# Substitutions in an antibody Fv against a Leptospirillum MPN domain-containing protein

The starting design was an antibody Fv directed at an MPN domain-containing protein from Leptospirillum.

Starting design: VH: QVQLVQSGAEVKKPGASVKVSCKAFGYPFIENFIHWVRQAPGQGLEWVGWIEGDDGNTRYAQKFQGRVTMTRDTSISTAYMELSRLRSDDTAVYYCAREPFSFRGTFESWGQGTMVTVSS VL: DIQMTQSPSSVSASVGDRVTIACQASQYIGLKLNWYQQRPGKAPQLLIYAASRLESGVPSRFSGSGSGTDFTLTINSLQPEDFATYYCQQNFQIPSTFGGGTKLEIK

Target: MANESPQPIFFSMALYQSIVAHARSVHPEECCGLIASDQKGTPVRVIPMTNTLHSPVRYQMDPKEQFSVGKSLRLDGLSLWGIYHSHSISEAYPSVVDVNLAYYPDLFYLITSPVTTPPSLRMFQIKDGKITEVPLIVKEDD

Computed backbone of the complex, before any changes:
């Protein structure tokens, strides 16, 4: 079979700005959070989470917050679509630790980094230790 | 170890009511949805409804609206399903099943089932 | 409500055979598809979630695939304990609905 041929995913400017604002608000600690999709699979909501490690080089989402969000998405008819975190000084690319902790191969993993201006936001699928970058295109909302 | 233990088999006449219990062991009861699913003899699985372990809010399948009531008692980690105005086609095994507040959306643990027989 | 259609309704097979069971949703459900195994006289048990993820303790001879509306459960090299009824379930929206089941019988 041919290799996976990833199609670009379009992200609204509002979603991008929400992630960057969250990263900025806790800098130099890593931020983390969740992204939910609607019933068509379109990303529609950024959900900031607490990084319980309060660390500039690692993150761990609060388990009680994860349960609360899981229930809320279930009730709202939304689905978990992706997980994001920030890197404080490195490029937006998964570290070895990020890969080892990527337990959900069907989710998108997003990383934002302030190394560029404007901050980068890159998206990956991580399955069986293998990283595949998925092109992410940020579009202006109408 | 997570376990759901249900009350024993019931034999009822048409028009009566039945209340089935489901006691949970080995997990935080309030961090789960408790689902009820029934299976008529020789038939498939049919969702009856759920109750939120924490808030007690319920949702029922449309065909059971007005006849089913789900409750829970968090102090003894027990969920209940009461079905009223029983008919012969309510004869089934009634299961409770646990769905954790998580992103998996799975019925991870099932009770052993409670046979409810409705006969004249 | 989302209808889940399983095929075949039953299949006869021998120990060592490969069996494939299909499940189709009446609308898009993404990857929100679970598979359960039910042995005679027992409650269902979770086998696969998110279309392709094996539950802890499930043998690797089971696999799931598909997305959107069309899904498949495959059992490689059947064992005696695999003769049971299999159900797919969507958990994309409420009410959560099940396929009609596929009974796997020994030939």
């Amino acid at each position: 079979m041919a290799n996976e041929s990833p199609q670009p995913i379009f992200f609204s400017m509002a979603l991008y700005q929400s992630i960057v604002a969250h990263a900025r608000s806790v800098h130099p600690e890593e931020c983390c959070g969740l992204i939910a999709s609607d019933q068509k699979g379109t990303p529609v909501r950024v959900i900031p989470m607490t990084n319980t490690l309060h660390s500039p080089v690692r993150y761990q989402m609060d388990p009680k917050e994860q349960f609360s969000v899981g229930k809320s998405l279930r009730l709202d008819g939304l689905s978990l679509w992706g997980i994001y975190h920030s890197h404080s000084i490195s490029e937006a690319y998964p570290s070895v630790v990020d890969v080892n902790l990527a337990y959900y191969p069907d989710l998108f993993y997003l990383i934002t980094s302030p190394v560029t201006t404007p901050p980068s936001l890159r998206m990956f699928q991580i399955k069986d230790g293998k990283i595949t970058e998925v092109p992410l295109i940020v579009k202006e909302d109408d | 170890q997570v376990q759901l233990v249900q009350s024993g088999a019931e034999v009822k006449k048409p028009g009566a009511s039945v209340k089935v219990s489901c006691k949970a062991f080995g997990y935080p009861f309030i961090e789960n949805f408790i689902h009820w699913v029934r299976q008529a003899p020789g038939q498939g699985l049919e969702w009856v409804g759920w109750i939120e372990g924490d808030d007690g809010n319920t949702r029922y399948a449309q065909k059971f609206q007005g006849r089913v009531t789900m409750t829970r008692d968090t102090s003894i980690s027990t969920a209940y399903m009461e079905l009223s105005r029983l008919r012969s086609d309510d004869t089934a095994v009634y299961y409770c099943a646990r769905e954790p507040f998580s992103f998996r959306g799975t019925f991870e643990s099932w009770g052993q089932g409670t046979m409810v027989t409705v006969s004249s | 409500d989302i209808q889940m259609t399983q095929s075949p309704s039953s299949v006869s097979a021998s120990v060592g055979d490969r069996v494939t069971i299909a499940c189709q949703a009446s609308q898009y459900i993404g990857l929100k598809l679970n598979w359960y195994q039910q042995r005679p006289g027992k409650a269902p048990q979770l086998l696969i979630y998110a279309a392709s993820r094996l539950e802890s303790g499930v043998p690797s001879r089971f696999s799931g695939s598909g997305s959107g509306t069309d899904f498949t459960l495959t059992i490689n090299s059947l064992q005696p304990e695999d003769f049971a009824t299999y159900y797919c379930q969507q958990n994309f929206q409420i009410p959560s609905t099940f396929g009609g089941g596929t009974k796997l019988e020994i030939k």

Every structure and outcome here was computed, and none was measured. Binder residues are labelled HC (heavy chain) or LC (light chain), and unlabelled residues belong to the target. Numbering is sequential along each chain, not by an antibody scheme.

The HC sat against a target helix, with HC F33 and HC W50 lying on R74 and L75. HC E52, HC D54 and HC D55 formed salt bridges with K71, and HC E99 with R74, while HC F103 reached L34 and L80. The LC met target loops at Q39, P105 and D106.

## Trial 1: HC S to Y at position 102, LC F to L at position 92

HC S102, in CDR-H3, had grazed G70, and LC F92, in CDR-L3, had rested on Q39. Against the starting design, the pair lost on predicted binding.

The tyrosine reached F67, but the leucine only brushed R74 and S79, and HC F103 left V69 and G70. The added packing probably did not repay those losses.

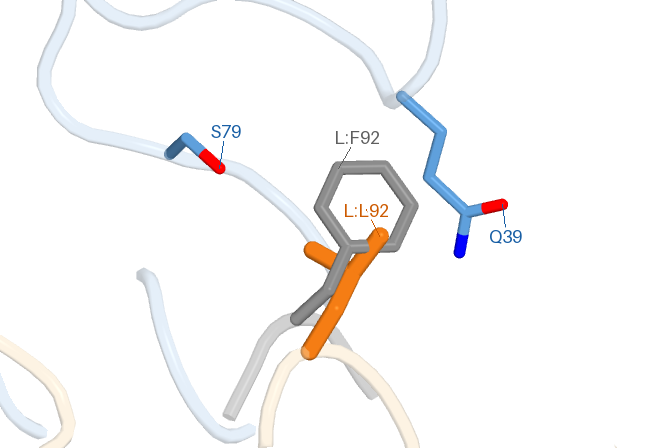
LC F to L at position 92, with the old side chain gray, the new one orange, and target Q39 and S79 blue. Only one of the repeated predictions is pictured each time, with dashes for its possible hydrogen bonds; the description keeps to bonds found in a majority of the models.

## Trial 2: HC D to E at position 54, HC F to S at position 101

HC D54, in CDR-H2, had paired with K71, and HC F101, in CDR-H3, had covered F67 and K71. The modelled interaction gained considerable strength over the starting design, and this variant became the current lead.

The glutamate kept the salt bridge, and both new residues touched F67. The pose shifted, bringing HC F33 onto F67 and G70 and HC N57 onto L75, while HC E52 lost its salt bridge. A longer acid and less bulk may together have seated the helix better.

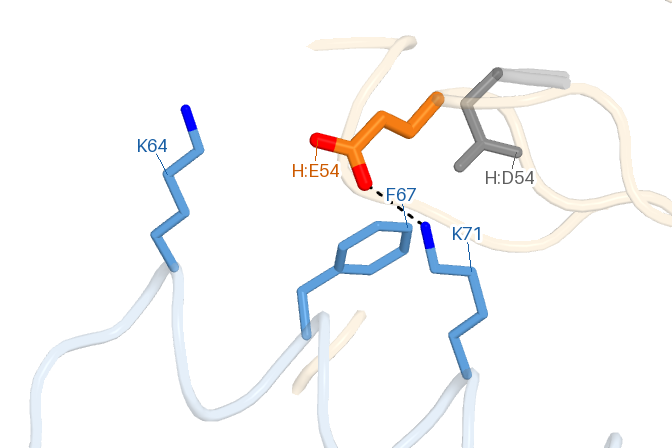
HC D to E at position 54, beside target K64, F67 and K71.

## Trial 3: HC D to I at position 55, HC F to Y at position 103

HC D55 had paired with K71, and HC F103 had nestled among L34, Q66, L80 and Y104. Binding was expected to decrease sharply relative to the current lead.

No reliable pose emerged. Removing a charge partner and bringing a hydroxyl near leucines were both plausible costs.

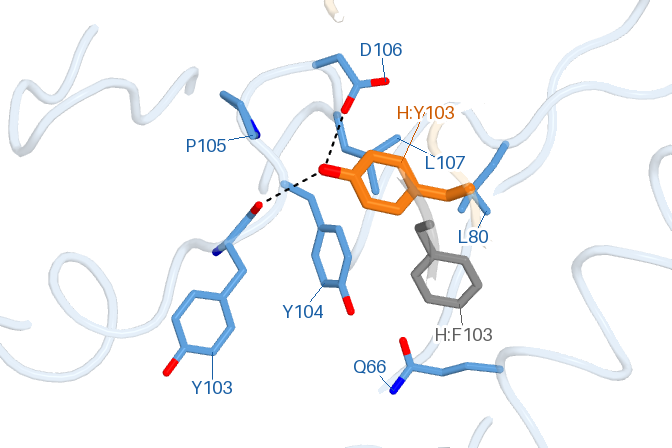
HC F to Y at position 103, near target Q66, L80 and Y104.

## Trial 4: HC E to G at position 52, HC R to K at position 59

In CDR-H2, HC E52 had lain against K71, and HC R59 had touched L75 and hydrogen-bonded to its backbone. Against the current lead, the pair lost heavily on predicted binding.

The variant could not be placed with confidence. Glycine may have loosened the loop, and the shorter lysine may have missed the backbone.

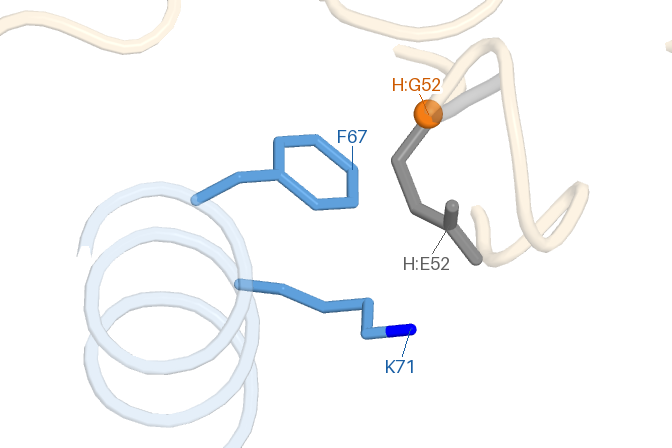
HC E to G at position 52, laid onto the earlier design's pose by target F67 and K71.

## Trial 5: HC E to Y at position 54, LC K to Y at position 32

HC E54 had contacted F67 and paired with K71. LC K32, in CDR-L1, had paired with D106 and hydrogen-bonded to the L80 backbone. The computed interaction lost much of its strength against the current lead.

The geometry was uncertain, but neutral tyrosines could replace neither salt bridge, which may explain the drop.

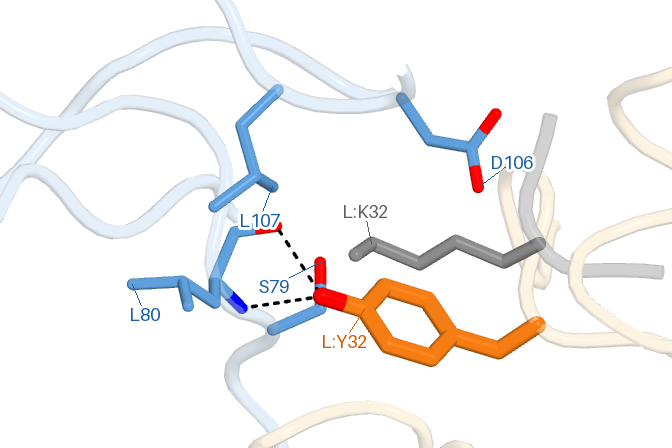
LC K to Y at position 32, near target L80 and D106.

## Trial 6: HC F to Y at position 33, LC S to Y at position 52

HC F33, in CDR-H1, had spanned F67, G70, K71 and R74. LC S52, in CDR-L2, had hydrogen-bonded to K127. Binding was expected to decrease relative to the current lead.

HC Y33 bonded to the K71 backbone, LC Y52 lay on P105, K127 and D128, and salt bridges formed elsewhere. However, HC W50 left L75 and LC I94 left R74, so disturbed helix packing may have outweighed the gains.

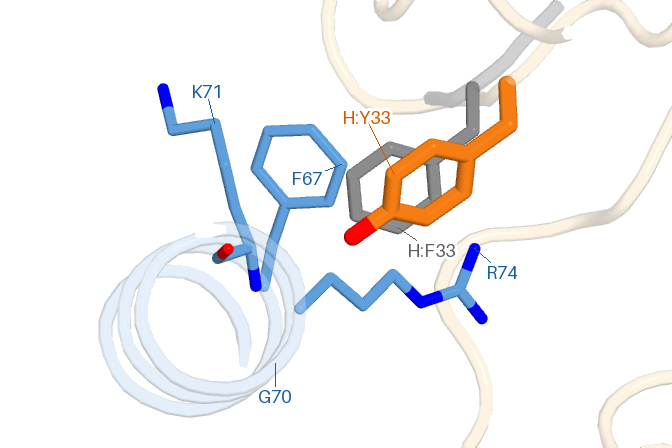
HC F to Y at position 33, with target F67, G70, K71 and R74.

## Trial 7: LC Y to M at position 28, LC F to Y at position 92

LC Y28, in CDR-L1, had rested on G41, and LC F92 on Q39 and S79. Against the current lead, these substitutions were predicted to lose on binding.

The methionine found no lasting contact. LC Y92 kept its backbone bond to S79 but traded packing for hydrogen bonds to the Q39 and G41 backbone. This loop may prefer aromatic packing to added polar contacts.

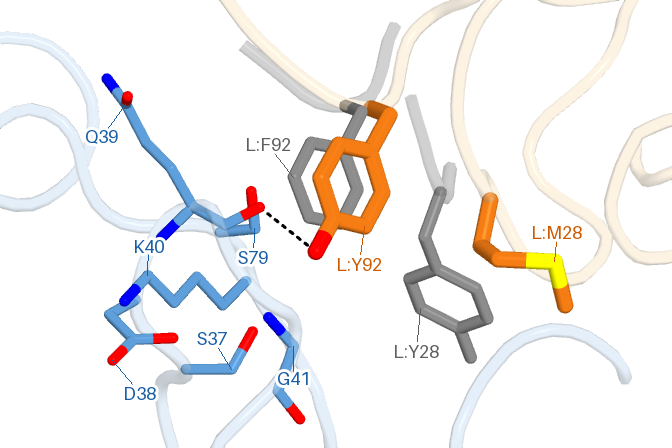
LC Y to M at position 28 and F to Y at position 92, around target Q39, G41 and S79.

## Trial 8: HC D to G at position 55, LC L to V at position 31

HC D55 had paired with K71, and LC L31, in CDR-L1, had leaned on D106. The modelled interaction weakened greatly against the current lead.

No dependable pose was found. As in trial 3, removal of the acid was a suspect, though valine's shorter reach could also have mattered.

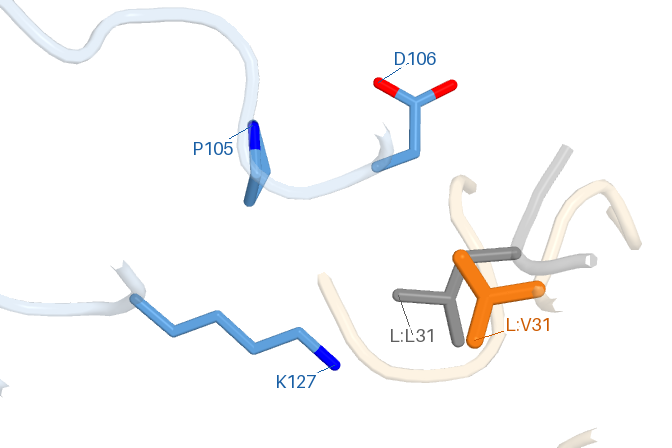
LC L to V at position 31, near target P105, D106 and K127.

## Trial 9: HC F to E at position 103, LC L to R at position 31

HC F103 had contacted L34, Q66, L80 and Y104, and LC L31 had touched D106. With both made charged, binding was expected to fall far below that of the current lead.

The glutamate retained only L80 and Y104, while the arginine stayed on D106 and bonded to the P105 backbone. Placing a charge in a largely nonpolar site was probably costly, although its effect was not isolated.

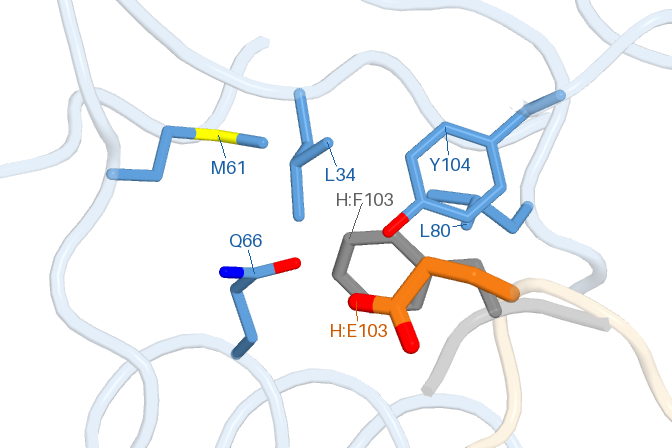
HC F to E at position 103, among target L34, Q66, L80 and Y104.

## Trial 10: HC E to Q at position 99, LC R to K at position 53

HC E99, in CDR-H3, had formed a salt bridge with R74, and LC R53, in CDR-L2, had lain on P105. Against the current lead, the pair lost on computed binding.

The glutamine only skimmed R74, while the lysine kept P105 and paired with D128. That new salt bridge apparently did not make up for the one lost at the helix.

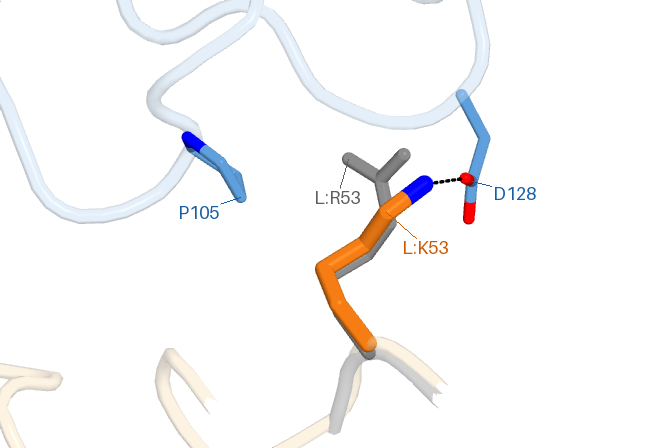
LC R to K at position 53, beside target P105 and D128.

## Trial 11: HC G to P at position 105, LC G to I at position 30

Neither glycine, in CDR-H3 or CDR-L1, had made a persistent target contact. The predicted interaction gained strength over the current lead, and both substitutions were carried forward.

The isoleucine packed against F108, and the proline grazed D106. HC E52 regained its K71 salt bridge and HC S102 bonded to the G70 backbone, while HC E54 and HC S101 left F67. New hydrophobic contact, a stiffer loop, or both may have helped.

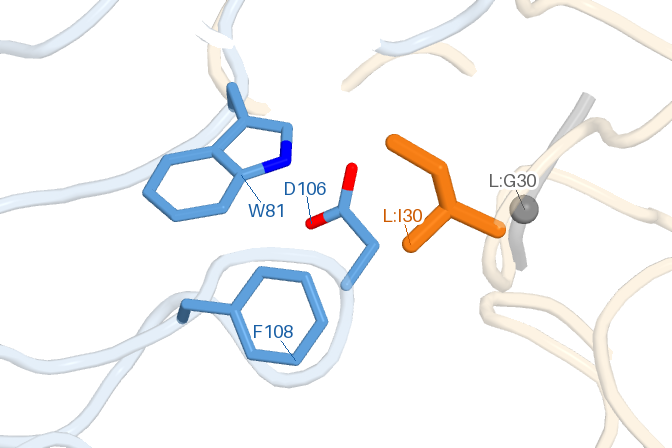
LC G to I at position 30, near target W81, D106 and F108.

## Trial 12: HC S to Y at position 102, LC L to Q at position 31

HC S102 had hydrogen-bonded to the G70 backbone, and LC L31 had lain against D106 and K127. Binding was expected to decrease steeply relative to the current lead.

The tyrosine spread over G70, L73, R74 and S79, bonding to the L78 backbone instead. The glutamine made only glancing contacts. Losing the serine's bond and the leucine's packing may have outweighed the ring's wider coverage.

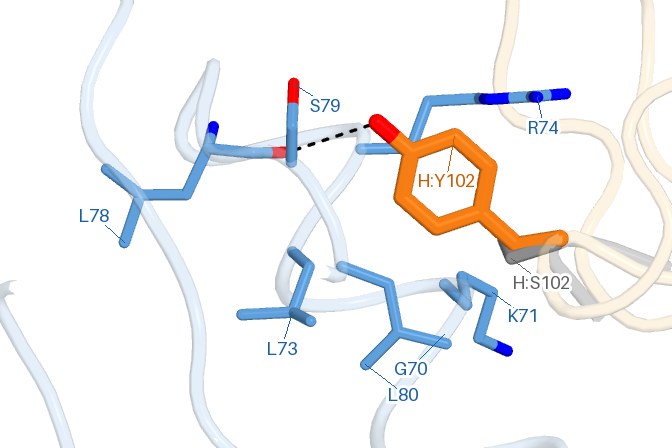
HC S to Y at position 102, with target G70, L73, R74, L78 and S79.

## Trial 13: HC E to D at position 31, LC I to V at position 94

HC E31, in CDR-H1, had touched F67, while LC I94, in CDR-L3, had no steady partner. Against the current lead, the pair roughly tied on predicted binding and was not kept.

The aspartate exchanged that packing for a salt bridge with K64, possibly an even trade. The valine stayed unengaged.

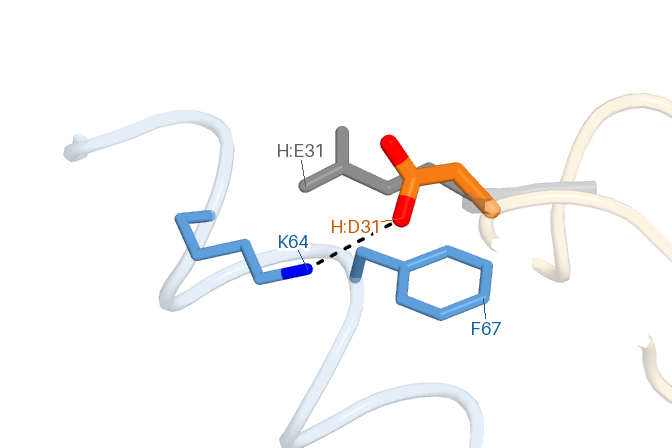
HC E to D at position 31, beside target K64 and F67.

## Trial 14: HC E to D at position 108, LC I to V at position 94

Neither HC E108, in CDR-H3, nor LC I94 had consistently reached the target. The modelled interaction kept about the strength of the current lead, which stayed unchanged.

The shorter side chains also made no lasting contact, which probably explains the tie, although HC F33 slipped off F67.

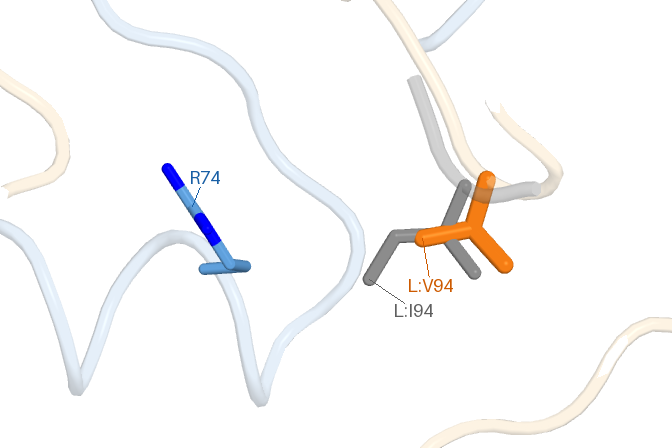
LC I to V at position 94, with target R74.

## Trial 15: HC F to I at position 33, HC S to Y at position 102

HC F33 had covered F67, K71 and R74, and HC S102 had bonded to G70. Binding was expected to drop markedly relative to the current lead.

The pose was too uncertain to read. Swapping a flat ring for a branched chain while adding bulk nearby may have spoiled the fit to the helix.

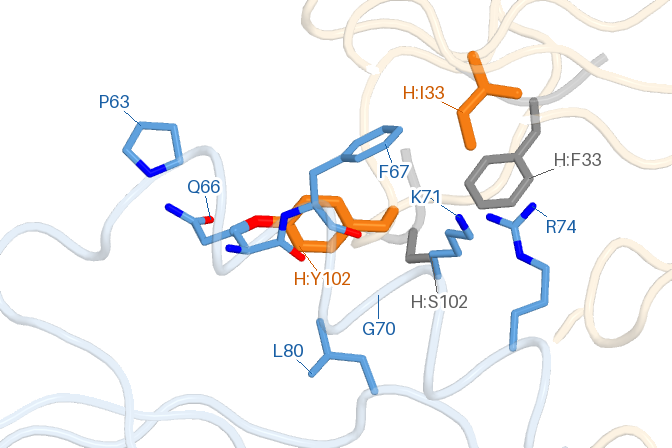
HC F to I at position 33 and S to Y at position 102, along target F67, G70, K71 and R74.

## Trial 16: HC S to Y at position 102, LC F to L at position 92

The substitutions of trial 1 recurred, now with HC S102 bonded to G70 and LC F92 covering Q39, G41 and S79. Against the current lead, they lost by a wide margin on predicted binding.

The tyrosine touched G70 and R74 without the hydrogen bond, the leucine kept only S79, and LC Y49 left P105. The penalty perhaps exceeded that of trial 1 because both positions now had more to lose.

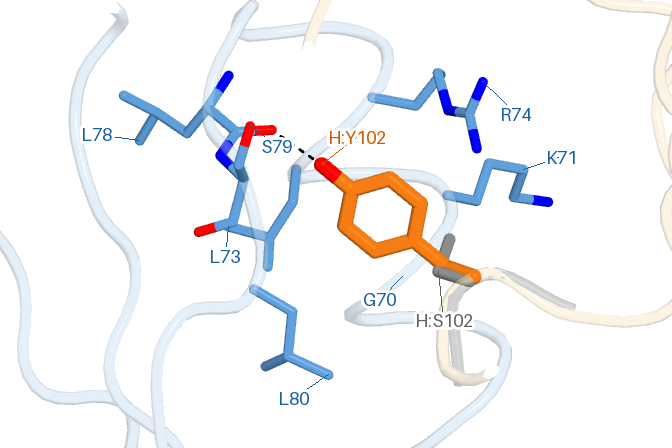
HC S to Y at position 102, near target G70, K71 and R74.

## The final design

The trial 11 variant was the best overall, with a confidently modelled interface and far better predicted binding than the start. Its HC carried D to E at position 54, F to S at position 101 and G to P at position 105, and its LC carried G to I at position 30.

Final design: VH: QVQLVQSGAEVKKPGASVKVSCKAFGYPFIENFIHWVRQAPGQGLEWVGWIEGEDGNTRYAQKFQGRVTMTRDTSISTAYMELSRLRSDDTAVYYCAREPSSFRPTFESWGQGTMVTVSS VL: DIQMTQSPSSVSASVGDRVTIACQASQYIILKLNWYQQRPGKAPQLLIYAASRLESGVPSRFSGSGSGTDFTLTINSLQPEDFATYYCQQNFQIPSTFGGGTKLEIK

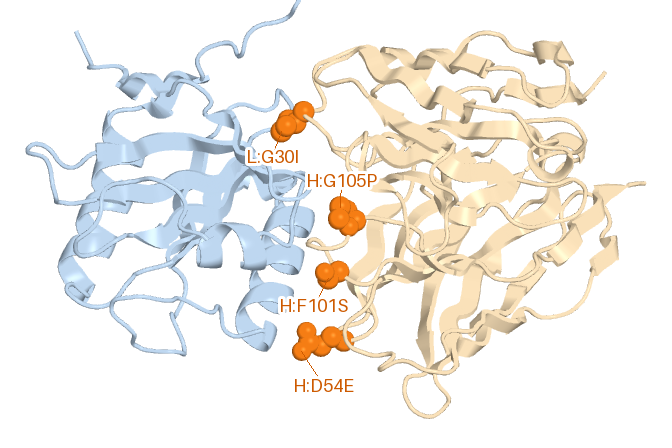
The whole final complex, with the target pale blue, the binder pale orange, and side chains that differ from the start as orange spheres.

## What the predictions favored

Substitutions always came in pairs, so preferences at single positions remain inferences. At the target helix, the predictions favored acids at HC positions 52, 54 and 55 around K71, and at HC position 99 opposite R74. HC F33, HC W50 and HC R59 supplied packing there, while HC F103 suited the largely nonpolar site by L34 and L80. The surrounding CDR-H3 did best with small serines at HC positions 101 and 102 and proline at HC position 105.

On the LC, the predictions favored aliphatic side chains at positions 30 and 31, against F108 and D106, lysine at position 32 to pair with D106, and tyrosine at position 28 and phenylalanine at position 92 by the Q39 to G41 loop.

Conservative substitutions at HC positions 31 and 108 and LC position 94 appeared tolerated. The changes to avoid, by these predictions, were removing the charge partners of K71, R74 or D106, placing tyrosine at HC position 102, and making the nonpolar packing residues smaller or more polar, even when new hydrogen bonds resulted.